# Fitting a minibinder to methenyltetrahydrofolate cyclohydrolase

A protein surface that mixes nonpolar side chains with exposed backbone poses two chemical problems. A binder must cover the nonpolar groups without crowding them, and compensate the polar groups for any water it displaces. Here that surface belonged to methenyltetrahydrofolate cyclohydrolase from Alphaproteobacteria, and the binder was a 64-residue protein with a short N-terminal loop and two helices.

Target sequence: MINSIDPAKDVDGFHISNVGLLGTGQKSMVPCTPLGCLMMLRDHHGSLSGMDAVVIGRSNIVGKPMAQLLLGDSCTVTIAHSRTKDLPDVVRRADIVVAAVGRPEMVPGDWIKEGATVIDVGINRIERDGKNKLVGDVDYASAAARAGAITPVPGGVGPMTIACLLANTLTACCRANKLPEPEGLTA

Starting binder: VYVWDEETLLRIVLKFYRQIFRLLLKLAKYDKDKAEKIRKKVDKEWKKYIKEYFKERKERRKKR

Predicted structure:
């Protein structure tokens, strides 16, 4: 099903040819959520080269493409997940933590290296004190006490994903019309 | 701790929209009708983003 979609019109970047191009460092359409995360990281750090990054989550929509983008910016990248042995220790080594597991507040502050950058991709609806609340995959209060930079939930990654969807739509139109693509809007 | 707060995210998003606007001007040189269709789509998605953003702020204020 997904492989029958024209890769040039794949604005969400899920077509298998776009996944393969991304994995080999070739020009492709980047999935919106990981692209948004990359733009935030680049805006904050300038260069990511040589940083230790951990991506918690191995999904085809976020975790894997995020790891490929970080690798493309010359990070040392670890992909971690629910089966990872000693997960707290694996996360604690990283300068950049991307939490994309879909587990409410799973990542506490004591997993965060002092001064690390924390990107919380999760959006989880929970009940707290009888009220519905949106939280991320990271325990924000404890992580913010350790982190050097952190995304909130709500806010943070969500608005960037929408901006990146618009950028990918325009990029697809440029490719279809053989026009110059915008700089810095794709990987 | 640095926080990607609403003001910071808006700054980053506006930087993207400046690039999008420049690209729309280039496209208009080749196909005015297509450029206008894309501009309308961009405006529509931007209005949805703003609507959802202010909806979220209203819900937080009601819960105070």

All structures and binding outcomes were predictions, with no experimental support. Each trial mutated the current lead, meaning the best design up to that point. Residues belong to the binder unless identified as the target's.

## The second helix and its partners

Trial 1 introduced Y30→I + E45→L. The starting design had no reliable placement on the target, so neither original residue had assignable contacts. The prediction was that binding went up, and the variant became the current lead. I30 rested on target P180, and L45 on target L166 and T169. Replacing a carboxylate with leucine plausibly made that patch easier to bury, although either mutation could have driven the gain.

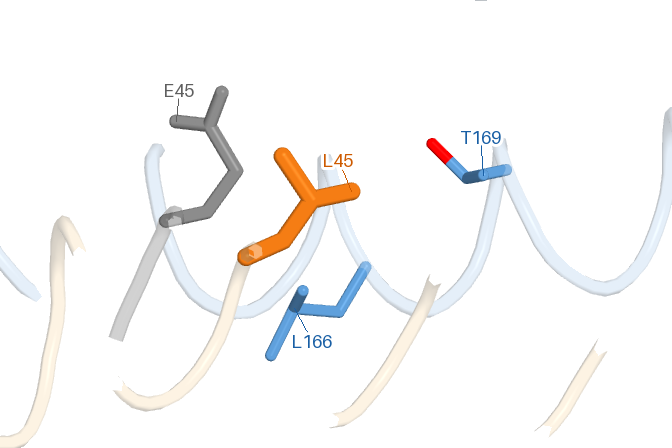
E45→L beside target L166 and T169, with the old side chain gray, the new one orange and target residues blue. These views use one predicted model apiece and draw its polar contacts as dashes; only those that persist from model to model count as bonds in the text.

Trial 2 made V42→I, at a valine that only grazed target L166. The variant was predicted to bind better and was kept. I42 lay against target L170, suggesting that one extra carbon helped span a nonpolar gap.

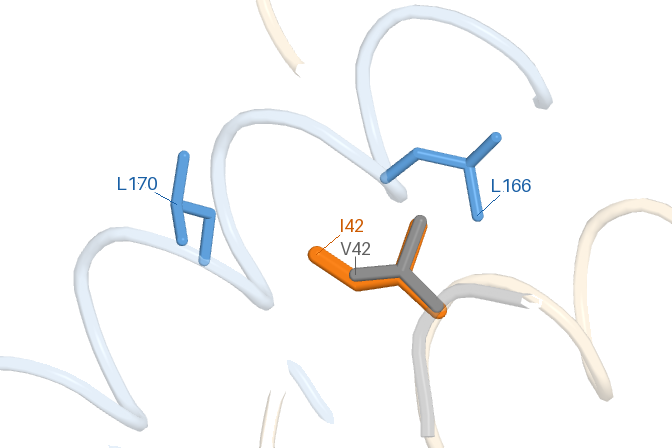
V42→I with target L166 and L170.

Trial 3 combined W4→T + I30→W + Y49→W + Y53→F. W4 had occupied a pocket formed by target M40, H44, T117, I119 and A149 through T151. I30, Y49 and Y53 had touched target P180, I162 and P159, respectively. This binder fell far short of the current lead in the model and was discarded. It had no dependable binding position. Removing the large indole was a likely cause, but the other mutations could have contributed.

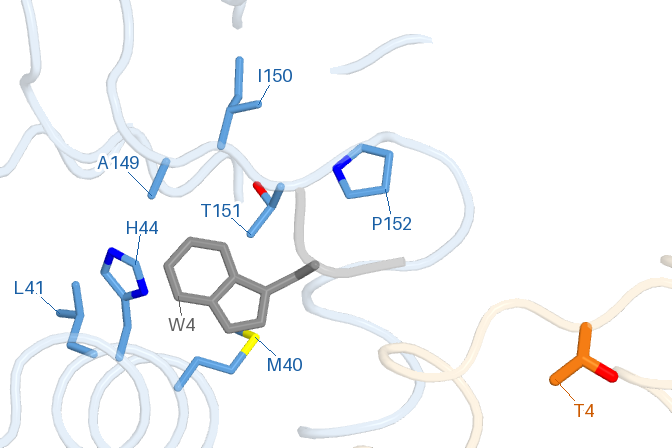
W4→T, overlaid on the earlier design's pose, among target M40, H44, I150 and T151.

Trial 4 made R11→M + K15→A + L45→H + Y53→G. R11 and K15 had formed salt bridges with target D43, L45 had met target L166 and T169, and Y53 had covered target P159. Judged against the current lead, the set greatly diminished predicted binding and was rejected. The binder could not be placed reliably. Lost charge pairing, a polar ring on a nonpolar patch and a helix-weakening glycine were all possible causes.

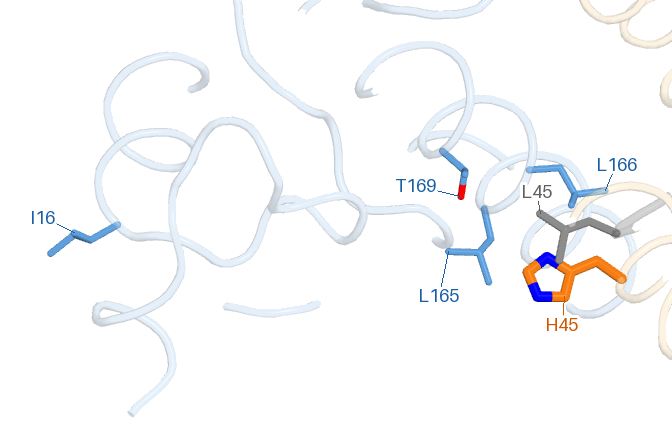
L45→H near target L165, L166 and T169.

## The N-terminal loop and the first helix

Trial 5 tested V1→P + Y53→E. V1 had lain along target A147 through A149, and Y53 against target P159. Modelled binding dropped, so neither was retained. P1 touched target A144, G148 and I150, while E53 kept the proline contact and hydrogen-bonded to the backbone of target G155. Despite some gains elsewhere, W4 lost its contact with target T117 and its backbone hydrogen bond to target I150. The rigid proline may have shifted the loop.

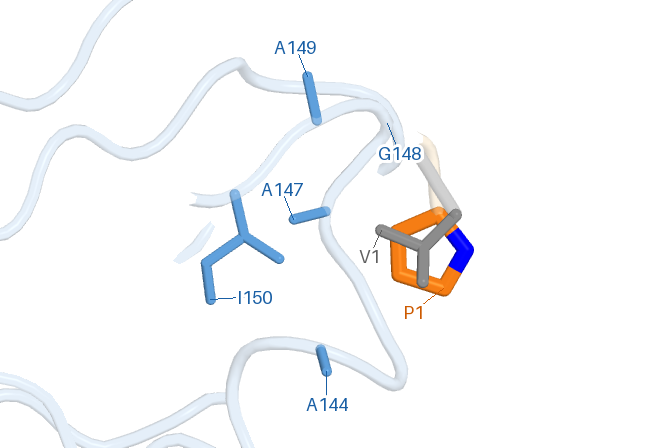
V1→P beside target A144 and A147 through I150.

Trial 6 paired F16→M + Q19→R. F16 had contacted target M39, A163, A167 and L185, whereas Q19 scarcely reached target L185. Set against the current lead, the variant was a stronger predicted binder and replaced it. M16 still met target M39 and A163. R19 lay on target L185 and hydrogen-bonded to the backbone of target G184. Arginine's nonpolar stem and hydrogen-donating tip probably suited this loop, though its effect was not isolated.

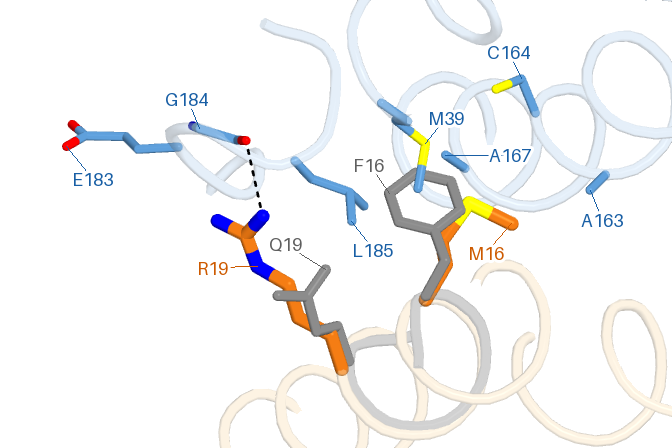
F16→M + Q19→R with target M39, A163, A167, G184 and L185.

Trial 7 made Y2→F + I12→M. Y2 had touched target H44 and A149 while pairing its backbone with target G148 and I150. I12 had met target M40, D43 and M160. The computed verdict was that binding went up, and both were carried forward. The new residues kept the same partners, so their own contacts did not explain the gain. Elsewhere, V13, L45 and Y49 gained contacts, L9 lost some, and R11 lost its salt bridge, suggesting that the binder had resettled.

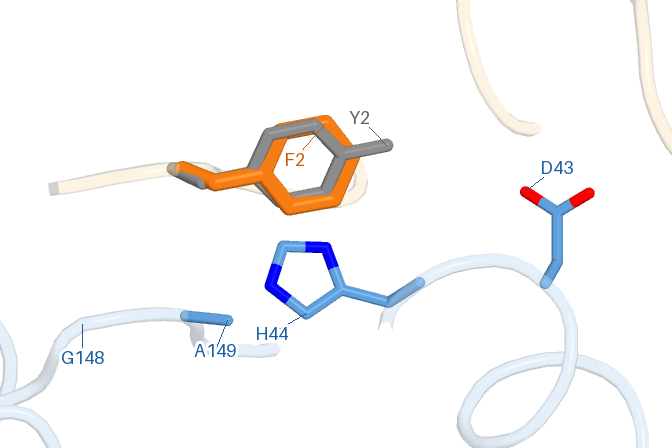
Y2→F near target H44, G148 and A149.

Trial 8 introduced W4→I + L24→W, changing the pocket tryptophan and a leucine resting on target L170. The variant was predicted to bind far worse and was dropped. I4 preserved the backbone hydrogen bond but reached only target I150 and T151, and W24 found no lasting contact. An underfilled pocket and excess bulk at position 24 could both have mattered.

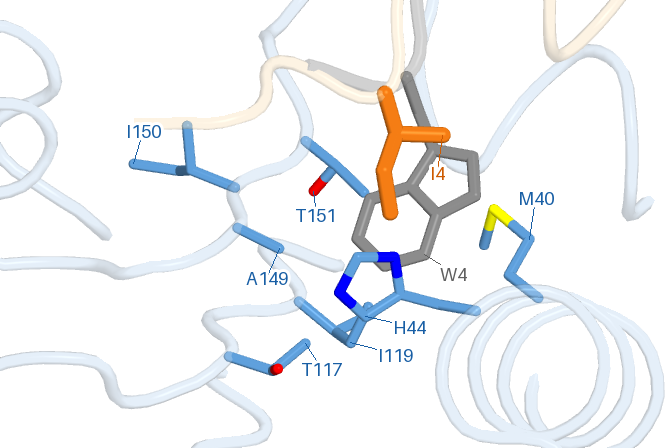
W4→I among target M40, H44, T117, I119 and A149 through T151.

Trial 9 combined V1→Q + L9→V + W46→Y. V1 had touched target A147 through A149, L9 target G156 and P159, and W46 target L166. This binder outbound the current lead in the model and succeeded it. V9 and Y46 preserved those contacts, while Q1 hydrogen-bonded to the backbone of target A144 and A147. R19 also gained a bond to the backbone of target E183. Better pairing of exposed backbone offered a plausible explanation, without singling out one mutation.

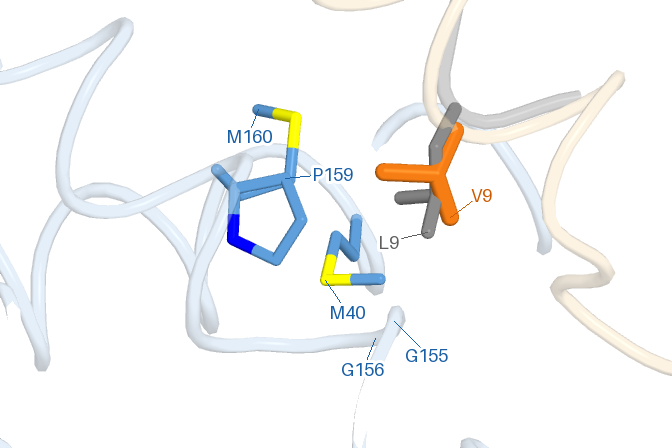
L9→V beside target G156, P159 and M160.

## The helical face and its edges

Trial 10 made V3→T + R11→M + K41→I. V3 had brushed target Y140 and I150, R11 no longer had a steady partner, and K41 had rested on target T169. Judged against the current lead, the set left predicted binding about unchanged and was not adopted. T3 remained peripheral, M11 was unengaged, and I41 only skimmed target T169 and C173. These positions apparently contributed little.

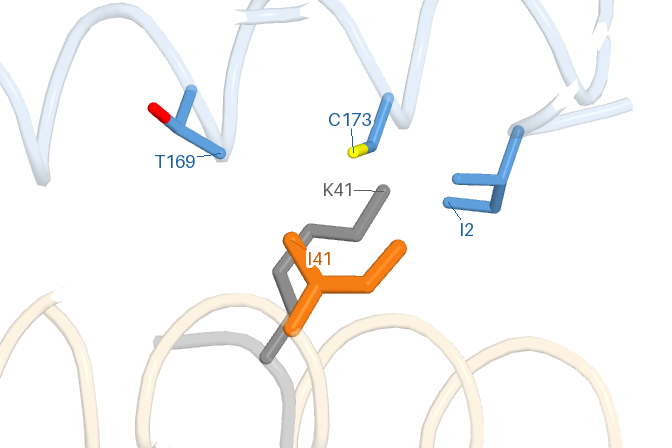
K41→I near target T169 and C173.

Trial 11 tested Q1→K + R19→E + L27→Q. Q1 had bonded to the target backbone at A144 and A147, and R19 at E183 and G184, while L27 had touched target C174. Binding fell in the model, and the current lead stood. K1 bonded to the backbone of target A144 and A145, and Q27 added a bond to that of target P180. E19 touched target L185 but lost arginine's hydrogen bonds. This was a likely cost, since a carboxylate cannot donate to backbone carbonyls.

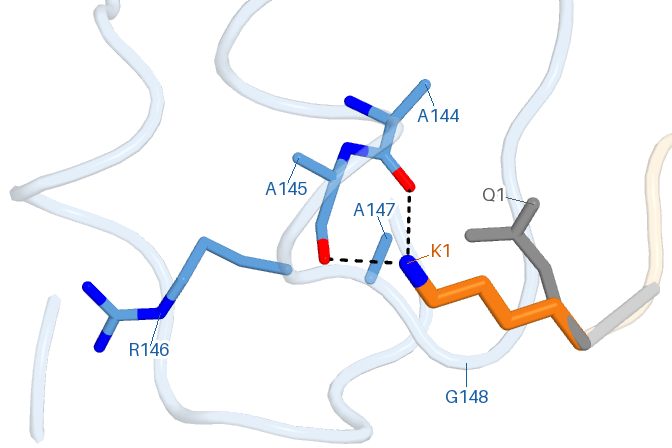
Q1→K alongside target A144 through G148.

Trial 12 paired L24→F + R60→L. L24 had sat against target L170, and R60 had grazed target P154. The variant was a much weaker predicted binder than the current lead and was set aside. F24 still met target L170, and L60 had no steady partner. However, I20 exchanged target L166 and A167 for L185, and V13 lost target P159. The larger ring may have displaced the first helix, consistent with the earlier tryptophan result at position 24.

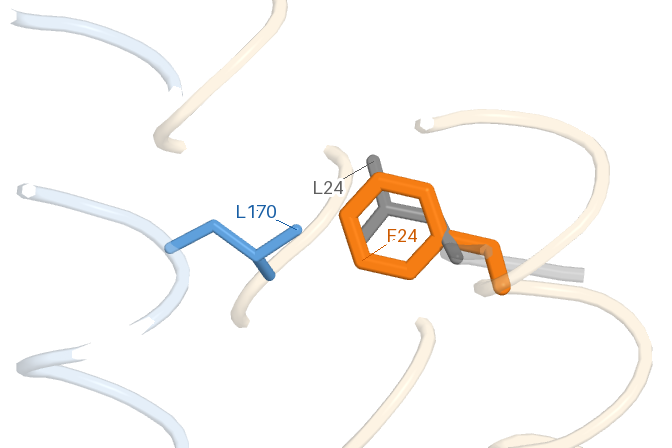
L24→F with target L170.

Trial 13 made L23→I + I50→L. L23 had contacted target L170, P182 and L185, and I50 target I162 and L166. The prediction was essentially flat, so neither was kept. I23 lost target L185 and L50 lost target L166, but M16 picked up target L185 and K41 target C173, perhaps compensating.

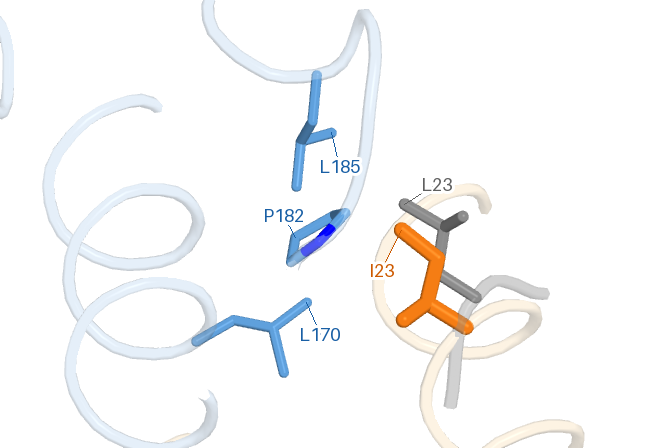
L23→I among target L170, P182 and L185.

Trial 14 introduced K48→R at a lysine with no persistent target contact. The variant was expected to bind about as well and was not retained. R48 also stayed clear of the target, although Y17 gained contact with target L166. Exchanging positive side chains outside the interface presumably changed little.

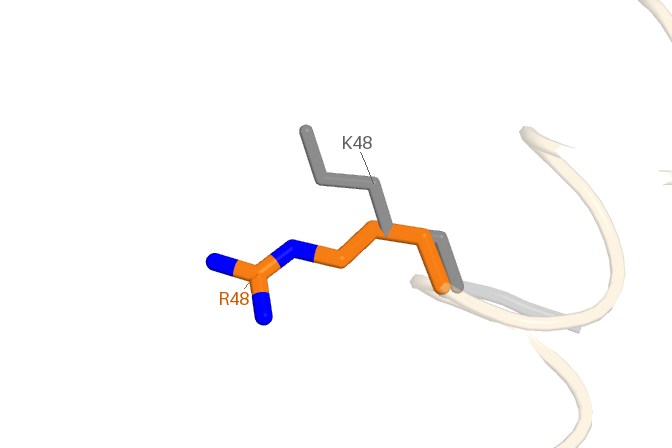
K48→R, with no target residue close enough to show.

Trial 15 combined L23→K + Y53→V. L23 had touched target L170, P182 and L185, while Y53 had covered target P159 and bonded to the backbone of target G155. This binder roughly matched the current lead in the model and was not carried forward. K23 still met target L170 and P182, probably through its nonpolar stem. V53 made no lasting contact, suggesting that tyrosine's interactions were dispensable.

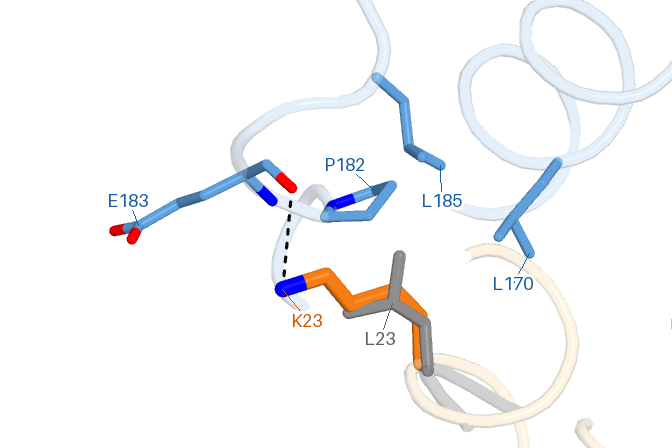
L23→K near target L170, P182, E183 and L185.

Trial 16 made I20→V + K41→I + E52→K + Y53→L. I20 had touched target L166, A167 and L170, K41 target T169, and Y53 target G155 and P159, while E52 had no steady partner. Judged against the current lead, the set improved predicted binding and was kept. V20 retained target L166 and L170, I41 made only glancing contacts, and K52 remained unengaged. L53 gave up the hydrogen bond but covered target P159 and I162. That nonpolar fit may have helped, although no single mutation could be credited.

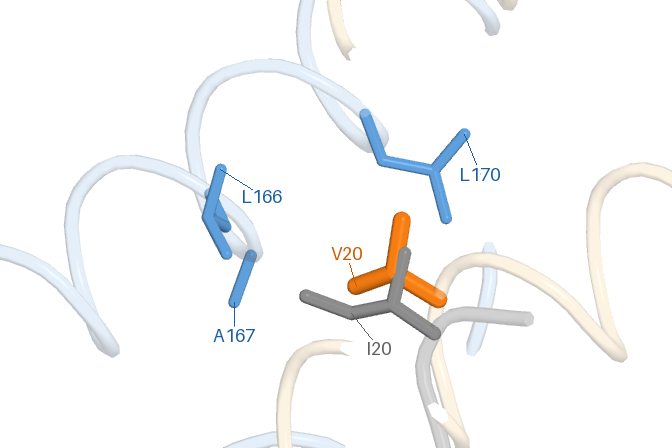
I20→V with target L166, A167 and L170.

## The interface as a whole

Trial 16 gave the best design, with a confidently modelled interface and far better predicted binding than the start. It carried the mutations from trials 1, 2, 6, 7, 9 and 16.

Final binder: QFVWDEETVLRMVLKMYRRVFRLLLKLAKIDKDKAEKIRKIIDKLYKKYIKKLFKERKERRKKR

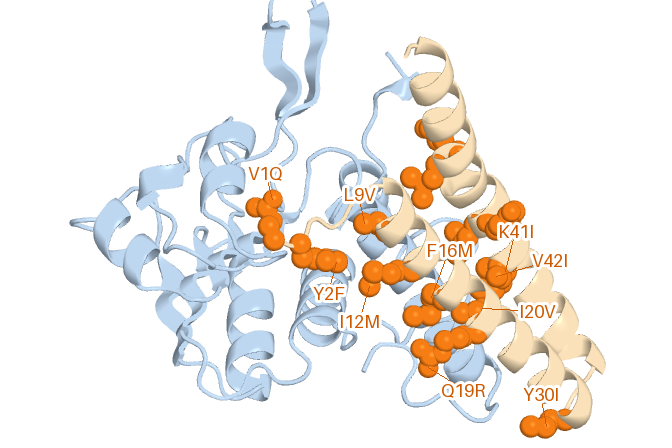
The final complex, with the target pale blue, the binder pale orange and side chains that differ from the start as orange spheres.

The predictions favored an N-terminal loop that paired its backbone with target G148 and I150 and placed W4 in the pocket beside target M40 and H44. Along the target helix from P159 to C174, they favored mostly aliphatic side chains, including V9, M16, V20, L24, I42, L45, I50 and L53, with I30 on nearby target P180. At the edges, they favored hydrogen-bond donors such as Q1 and R19 facing exposed target backbone.

Positions 3, 23, 41 and 48 tolerated the substitutions tried. The predictions argued against shrinking W4, placing an aromatic ring at 24, or using proline at 1, an acid at 19 or a polar residue at 45, although each of these warnings came from mutations tested in combination.